A lone methionine, flanked by leucines and many acidic side chains, marks the helical site on this target, a C4-type zinc ribbon domain-containing protein from Actinomycetes.

Target: MAAQVAVSDLELEQSKAEADLTPVRERLVRNQKRIGDGTVADPKALAGLVDEVEHLKKRISDLEDNELEVMQRLEDAVALRDRLETAVSELRTEREALVARRDEQLVALDEQAREAQQERAQRAGGLPADLLALYDKLRPGHGGVGAAELRARRCTGCQLELNAADLRGYAAAADDEVLRCEECGRILVRTPNSGL

Starting nanobody (VHH): EVQLVESGGGLVQAGGSLRLSCAASGFDFAIYSMGWYRQAPGKQRVVVASILTGGRAKYPDSVKGRFTISRDNAKNTVYLQMNSLKPEDTAVYYCAKGIGRSPANAHWGQGTQVTVSS

In silico complex, binder last:
Amino acid sequence: MAAQVAVSDLELEQSKAEADLTPVRERLVRNQKRIGDGTVADPKALAGLVDEVEHLKKRISDLEDNELEVMQRLEDAVALRDRLETAVSELRTEREALVARRDEQLVALDEQAREAQQERAQRAGGLPADLLALYDKLRPGHGGVGAAELRARRCTGCQLELNAADLRGYAAAADDEVLRCEECGRILVRTPNSGL
Amino acid sequence: EVQLVESGGGLVQAGGSLRLSCAASGFDFAIYSMGWYRQAPGKQRVVVASILTGGRAKYPDSVKGRFTISRDNAKNTVYLQMNSLKPEDTAVYYCAKGIGRSPANAHWGQGTQVTVSS
Repeated sequence: MAAQVAVSDLELEQSKAEADLTPVRERLVRNQKRIGDGTVADPKALAGLVDEVEHLKKRISDLEDNELEVMQRLEDAVALRDRLETAVSELRTEREALVARRDEQLVALDEQAREAQQERAQRAGGLPADLLALYDKLRPGHGGVGAAELRARRCTGCQLELNAADLRGYAAAADDEVLRCEECGRILVRTPNSGL
Repeated sequence: EVQLVESGGGLVQAGGSLRLSCAASGFDFAIYSMGWYRQAPGKQRVVVASILTGGRAKYPDSVKGRFTISRDNAKNTVYLQMNSLKPEDTAVYYCAKGIGRSPANAHWGQGTQVTVSS
């Protein structure tokens, strides 16, 4: 954007520089014609025209020098614009490649998440609604893990060994009774390795 | 009426040389700067050489050292010597009255085709 504006501004300067030359050239041509036609008879007037022709030639040279300077600046501005456009094109290509790689990774992760959700839904479909609600209530306060195994008289969630009174209660509970760790509150699951 | 007639174009191998001529009439050649321009297919016309009334010359970096503009005021003719030509130089070359032209103010010749094969 800024480089294109600089090119546009310099194009206007070049147009103005050329326009400045037009009236000076026109006056030079008129005065040269008057000198050549011999229509100016007064020697002082003729000498004045000759002097003015020389001043006009100098003015043209000065204006041409300015136009050359503007042309150089315009060429520099065009070269910069072209380099920046190439750089932008290269960055866009690089970005497109990175986005494509990101999208491939997201597809793979979305598939993994979908599979995990389907497995969760299938397993949850076989559970009583009140048990699932209890688990969902407990898991935020326990690092996402709302249940633990009772293993070797220990809760694998909080790693604490449970006291003898609690273990007696766990041992006596019906197989389908939902147990809670008395220390951390996680759902406690009895297994053959519980030490009961 | 301003007339500019370009000549000297042709087909040349890369690394070769051509000399373009532009015969001018209908104006006081000696008091005008002159320029050579080129237009590649699908591109805008761009300056490749400028020569002031006093003979000073200017070139864009893309052709500097390879192209030389000169003028012969006695013959009302401007020349472009093109050396070390590259395929990128392929274009129609135009002579113009004045330097720093705008498209609305330019007096152009018919152009002369320069083709550089690789």

All structures and outcomes here come from comparing computed interfaces, and none is measured. Changes are always in the binder, and numbering is sequential along each chain.

In which direction does I31->Q + Y32->D shift affinity for the target?

Prediction: Sharply downward. In CDR1, Y32 rests against target R25 and I31 grazes the same helix, but the mutant cannot be placed reliably. Losing the aromatic ring may matter, though the two changes cannot be separated.

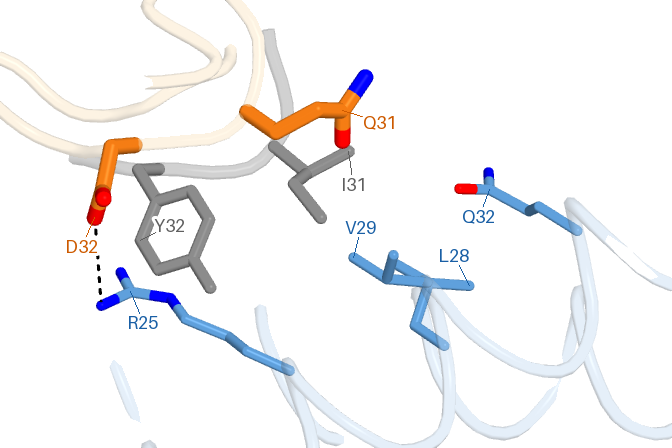
I31->Q + Y32->D near target R25, L28, V29 and Q32, with old side chains gray, new ones orange and target residues blue. The close-ups each come from a single predicted structure, whose polar contacts are dashed; some don't hold up in repeat predictions, and the text doesn't count them.

Does binding get worse or better with S50->N + S102->R?

Prediction: Most likely neither. N50 in CDR2 only brushes target L68 and M71, and R102 in CDR3 just reaches target Q14. Both positions stay peripheral, and despite a new backbone hydrogen bond from binder T53 to target E64, the starting design remains the parent.

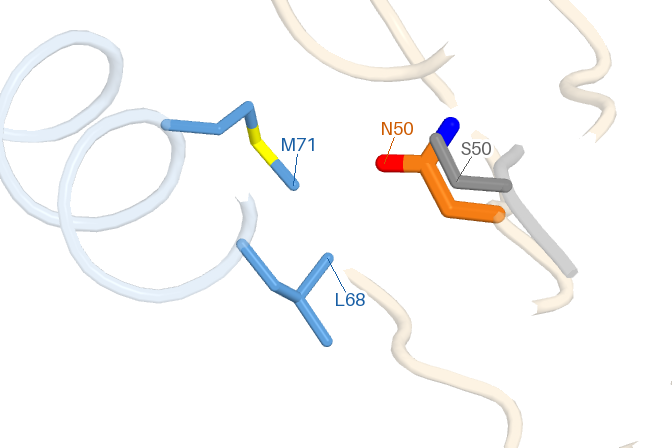
S50->N beside target L68 and M71.

Is the S33->L + L52->K mutant a stronger binder?

Prediction: Yes, far stronger. In CDR1, L33 trades serine's hydrogen bond to target E64 for packing against E64 and L68. In CDR2, K52 keeps leucine's contacts with those two residues, and adds hydrogen bonds to target S61 and a salt bridge to D65. Lysine plausibly suits this spot because its long stem packs while its charged tip reaches polar partners.

The binder shifts, bringing its N105 against target Q14 and S15 and breaking the hydrogen bond from its K58 to target Q72. This mutant becomes the parent.

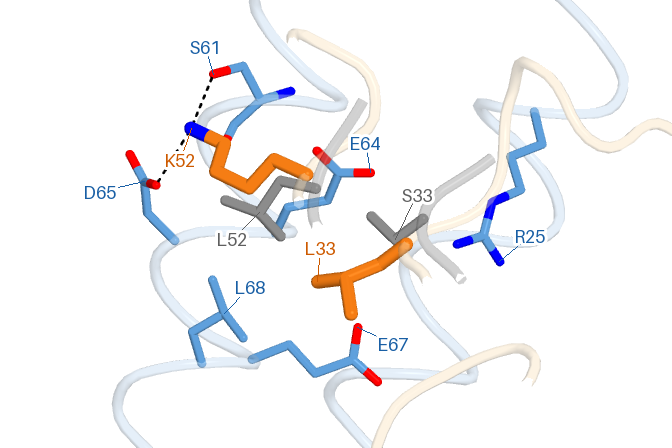
S33->L + L52->K among target S61, E64, D65 and L68.

In what direction, if any, does I31->V + K58->R move binding?

Prediction: Upward. V31 keeps the backbone hydrogen bond and packing with target R25 and adds V29. In CDR2, R58 settles against target L68, which lysine only skims. Binder D28 and I99 also gain contacts, with target V29 and E67 respectively. Closer packing across the site may explain the gain, and both changes join the parent.

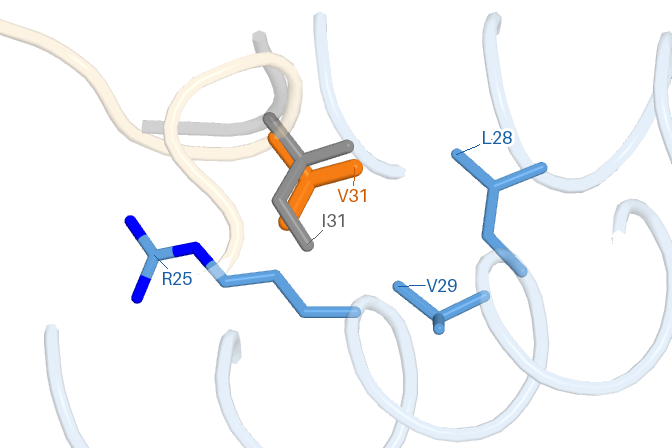
I31->V beside target R25, L28 and V29.

Would swapping the parent for D28->L + V31->Q improve binding?

Prediction: No, it is a setback. Both CDR1 positions still touch target V29. Glutamine gains a hydrogen bond to target Q32 but stops packing against R25, while binder I99 loses target E67. An exposed polar bond may be poor compensation for that packing.

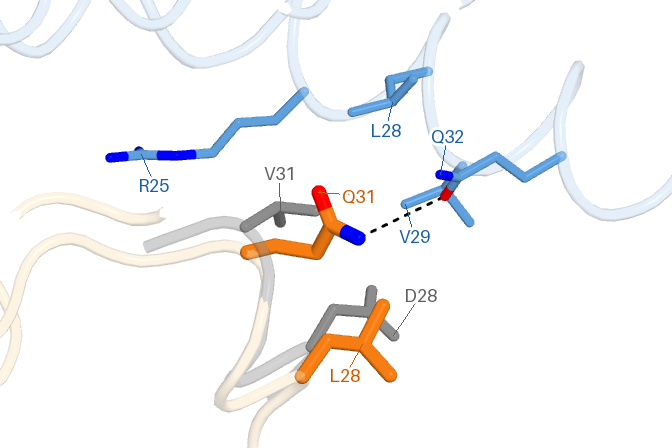
D28->L + V31->Q near target R25, L28, V29 and Q32.

Say we put G100->Y + N105->S into the binder. Gain, loss, or no real change?

Prediction: Loss. In CDR3, Y100 reaches target E18, but S105 gives up asparagine's hydrogen bonds and packing with target Q14 and S15. Serine may be too short, or replacing the flexible glycine may strain the loop.

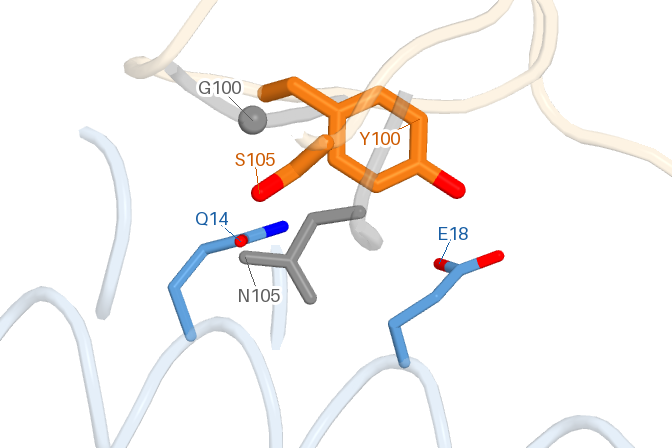
G100->Y + N105->S near target Q14 and E18, with the parent overlaid on the mutant's pose.

Which way does R58->L + R101->W shift affinity?

Prediction: Downward. L58 still meets target L68. In CDR3, W101 keeps arginine's packing against target M71, L74 and V78 and removes a positive charge near target R81, which looks attractive. However, the backbone hydrogen bond from binder 101 to target Q14 disappears, as do binder N105's bonds to Q14 and S15, perhaps outweighing that relief.

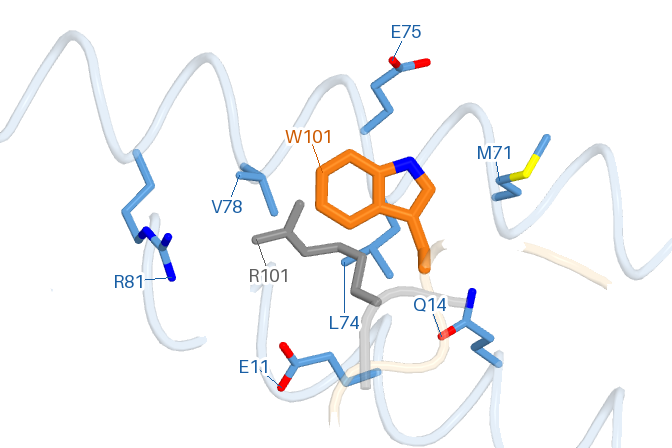
R101->W among target Q14, M71, L74, V78 and R81.

With S50->A + I99->M, does binding to the target get worse or better?

Prediction: Worse, most likely. A50 stays marginal. In CDR3, M99 exchanges target L68 for Q14 and adds backbone hydrogen bonds to E18 and E67. Binder R101 meanwhile loses its hold on target Q14, M71 and L74, suggesting that one part of the loop gains at another's expense.

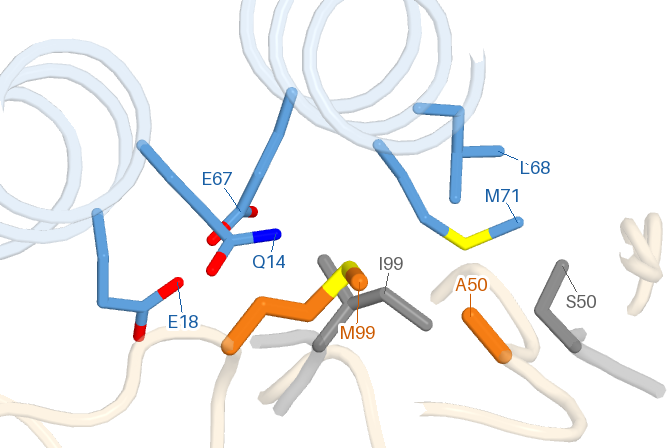
S50->A + I99->M near target Q14, E18, E67, L68 and M71.

Does Y32->E + K52->L make a stronger binder?

Prediction: No, a far weaker one, with no dependable bound arrangement. The changes remove both the ring lying against target R25 and the charge paired with target D65. Glutamate could in principle pair with arginine, but extra negative charge probably suits this acidic site poorly.

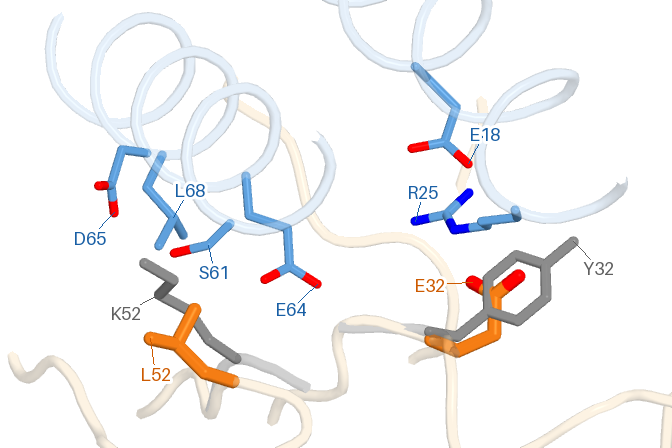
Y32->E + K52->L overlaid on the parent's pose, near target R25, S61, E64 and D65.

Where, if anywhere, does K52->N + R58->L move binding?

Prediction: Far downward. N52 retains only target E64, losing S61, D65 and L68, presumably because it is short and uncharged. L58 spreads over target L68, M71 and Q72, yet binder V31 and R101 both lose contacts elsewhere.

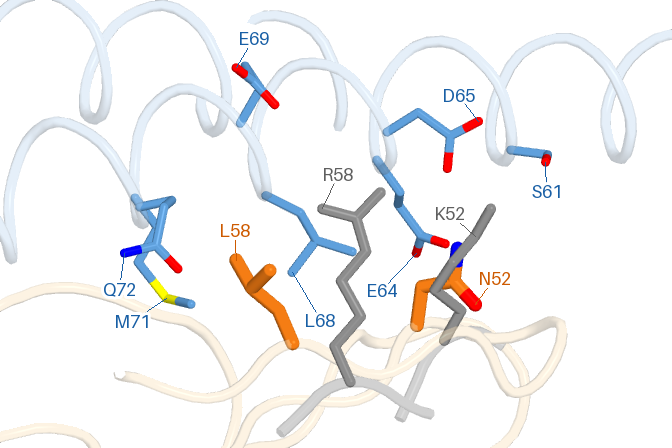
K52->N + R58->L among target S61, E64, D65, L68, M71 and Q72.

Would replacing the parent with S50->D + N105->F be an improvement?

Prediction: No, it is a lateral move, and the parent stays. D50 hardly reaches target L68. F105 loses asparagine's hydrogen bonds but still lies against target Q14 and S15. Since serine loses that contact entirely, covering this patch may matter more than hydrogen bonding to it.

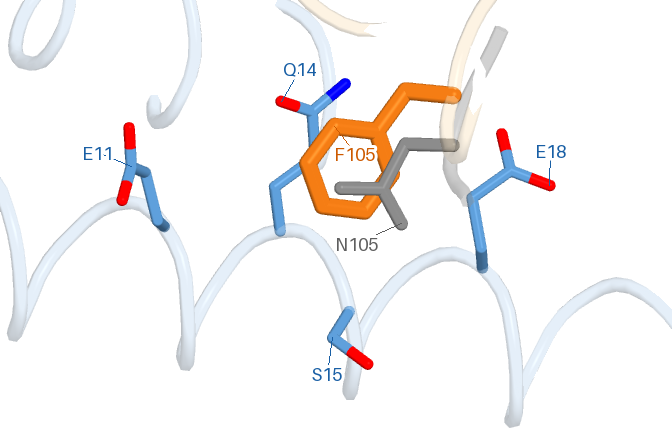
N105->F beside target E11, Q14, S15 and E18.

Suppose we introduce Y32->L + L33->Q. Gain, loss, or no real change?

Prediction: A large loss, and no trustworthy pose emerges. Leucine lacks the flat ring that meets target R25, while glutamine puts a polar group where the parent packs against target L68. Either could be responsible.

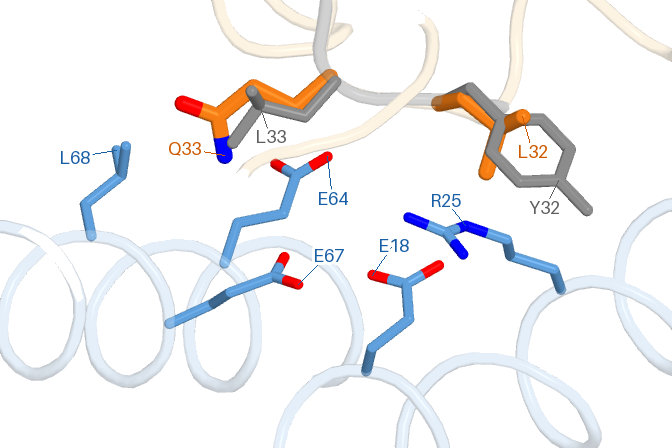
Y32->L + L33->Q overlaid on the parent's pose, near target R25, E64 and L68.

In which direction does L33->E + R101->E shift affinity?

Prediction: Steeply downward, with the binder's placement left uncertain. In the parent, L33 touches target E64 and L68, and R101 lies along target M71, L74 and V78. Glutamates there would probably be repelled by target acids such as E64 and E75.

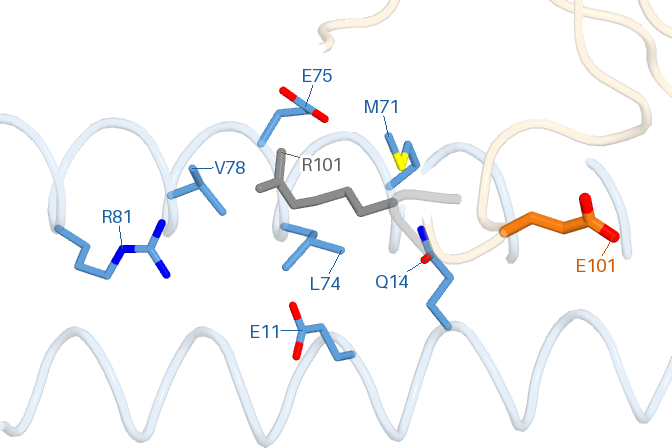
R101->E overlaid on the parent's pose, near target E11, M71, L74, E75 and R81.

Can you tell whether binding improves or worsens with R58->L + R101->F?

Prediction: It most likely worsens. L58 only skims target L68. F101 contacts target L74 and E75 but gives up M71, V78 and the backbone hydrogen bond to Q14. A ring seems no substitute for arginine here, although both aromatic mutants also carry L58, which may share the cost.

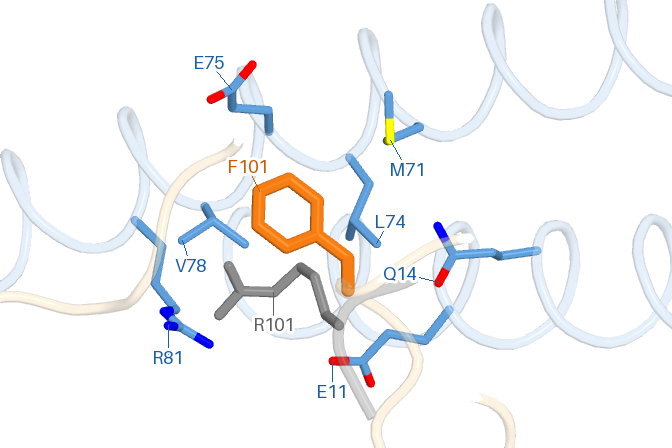
R101->F among target Q14, M71, L74, E75 and V78.

Is the Y32->P + R101->K mutant a stronger binder?

Prediction: No, it is much weaker. P32 loses target R25, the binder shifts, and its D28 and V31 lose contacts with that helix too. K101 keeps the charge but leaves the hydrophobic patch for target Q14 and E18. Proline may distort CDR1 as well as removing the aromatic ring.

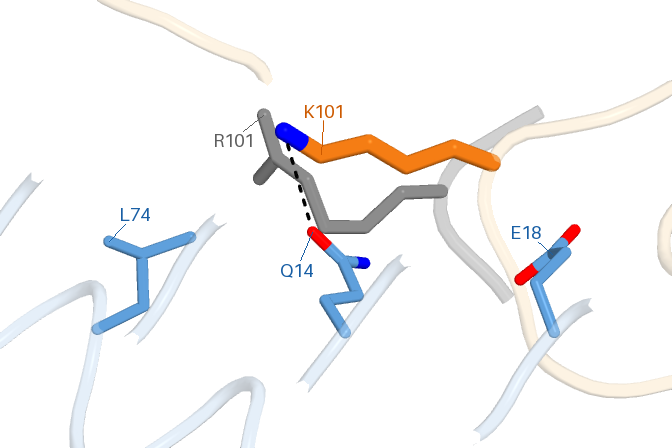
R101->K near target Q14, E18 and L74, with the parent overlaid on the mutant's pose.

In what direction, if any, does K52->L + G54->D move binding?

Prediction: Downward. L52 keeps the packing with target E64 and L68 but loses the bonds to S61 and D65. In CDR2, D54 makes a hydrogen bond to target S61 where glycine has no lasting contact, apparently too little to replace lysine's charged tip.

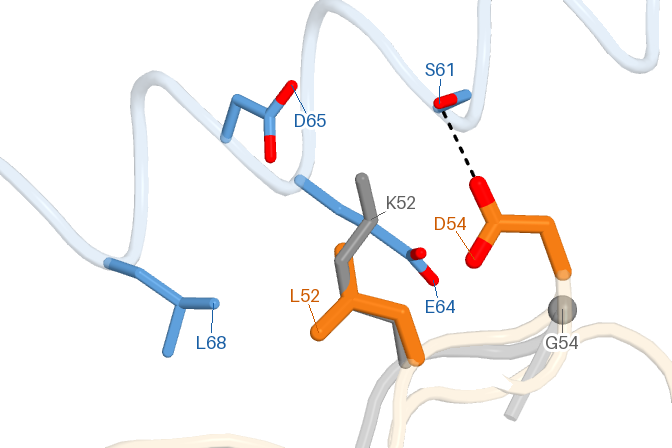
K52->L + G54->D beside target S61, E64, D65 and L68.

The best design overall carries I31->V + S33->L + L52->K + K58->R. It is predicted to bind far better than the start, with moderate confidence in the modelled interface.

Final sequence: EVQLVESGGGLVQAGGSLRLSCAASGFDFAVYLMGWYRQAPGKQRVVVASIKTGGRARYPDSVKGRFTISRDNAKNTVYLQMNSLKPEDTAVYYCAKGIGRSPANAHWGQGTQVTVSS

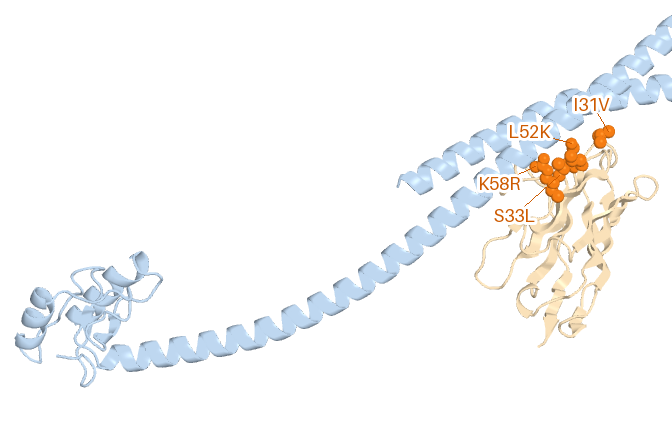
The final complex, with the target pale blue, the binder pale orange and side chains that differ from the start as orange spheres.

The predictions favor a binder that covers the target's hydrophobic strip and meets the neighboring acids with positive charge. Because the changes come in pairs, each position's role is an inference. In CDR1, that means compact V31 against target R25 and V29, aromatic Y32 against R25, and hydrophobic L33 against E64 and L68. In CDR2, long, positive K52 reaches target S61 and D65, supported by binder T53 on E64, R56 on D65 and R58 on L68. In CDR3, I99 and R101 cover the target from E67 through M71 to V78, while position 105 needs enough bulk to reach target Q14 and S15.

The predictions disfavor replacing binder Y32, putting a short or neutral side chain at 52, placing acids at 32, 33 or 101, and adding a local contact at the cost of those its neighbors already make.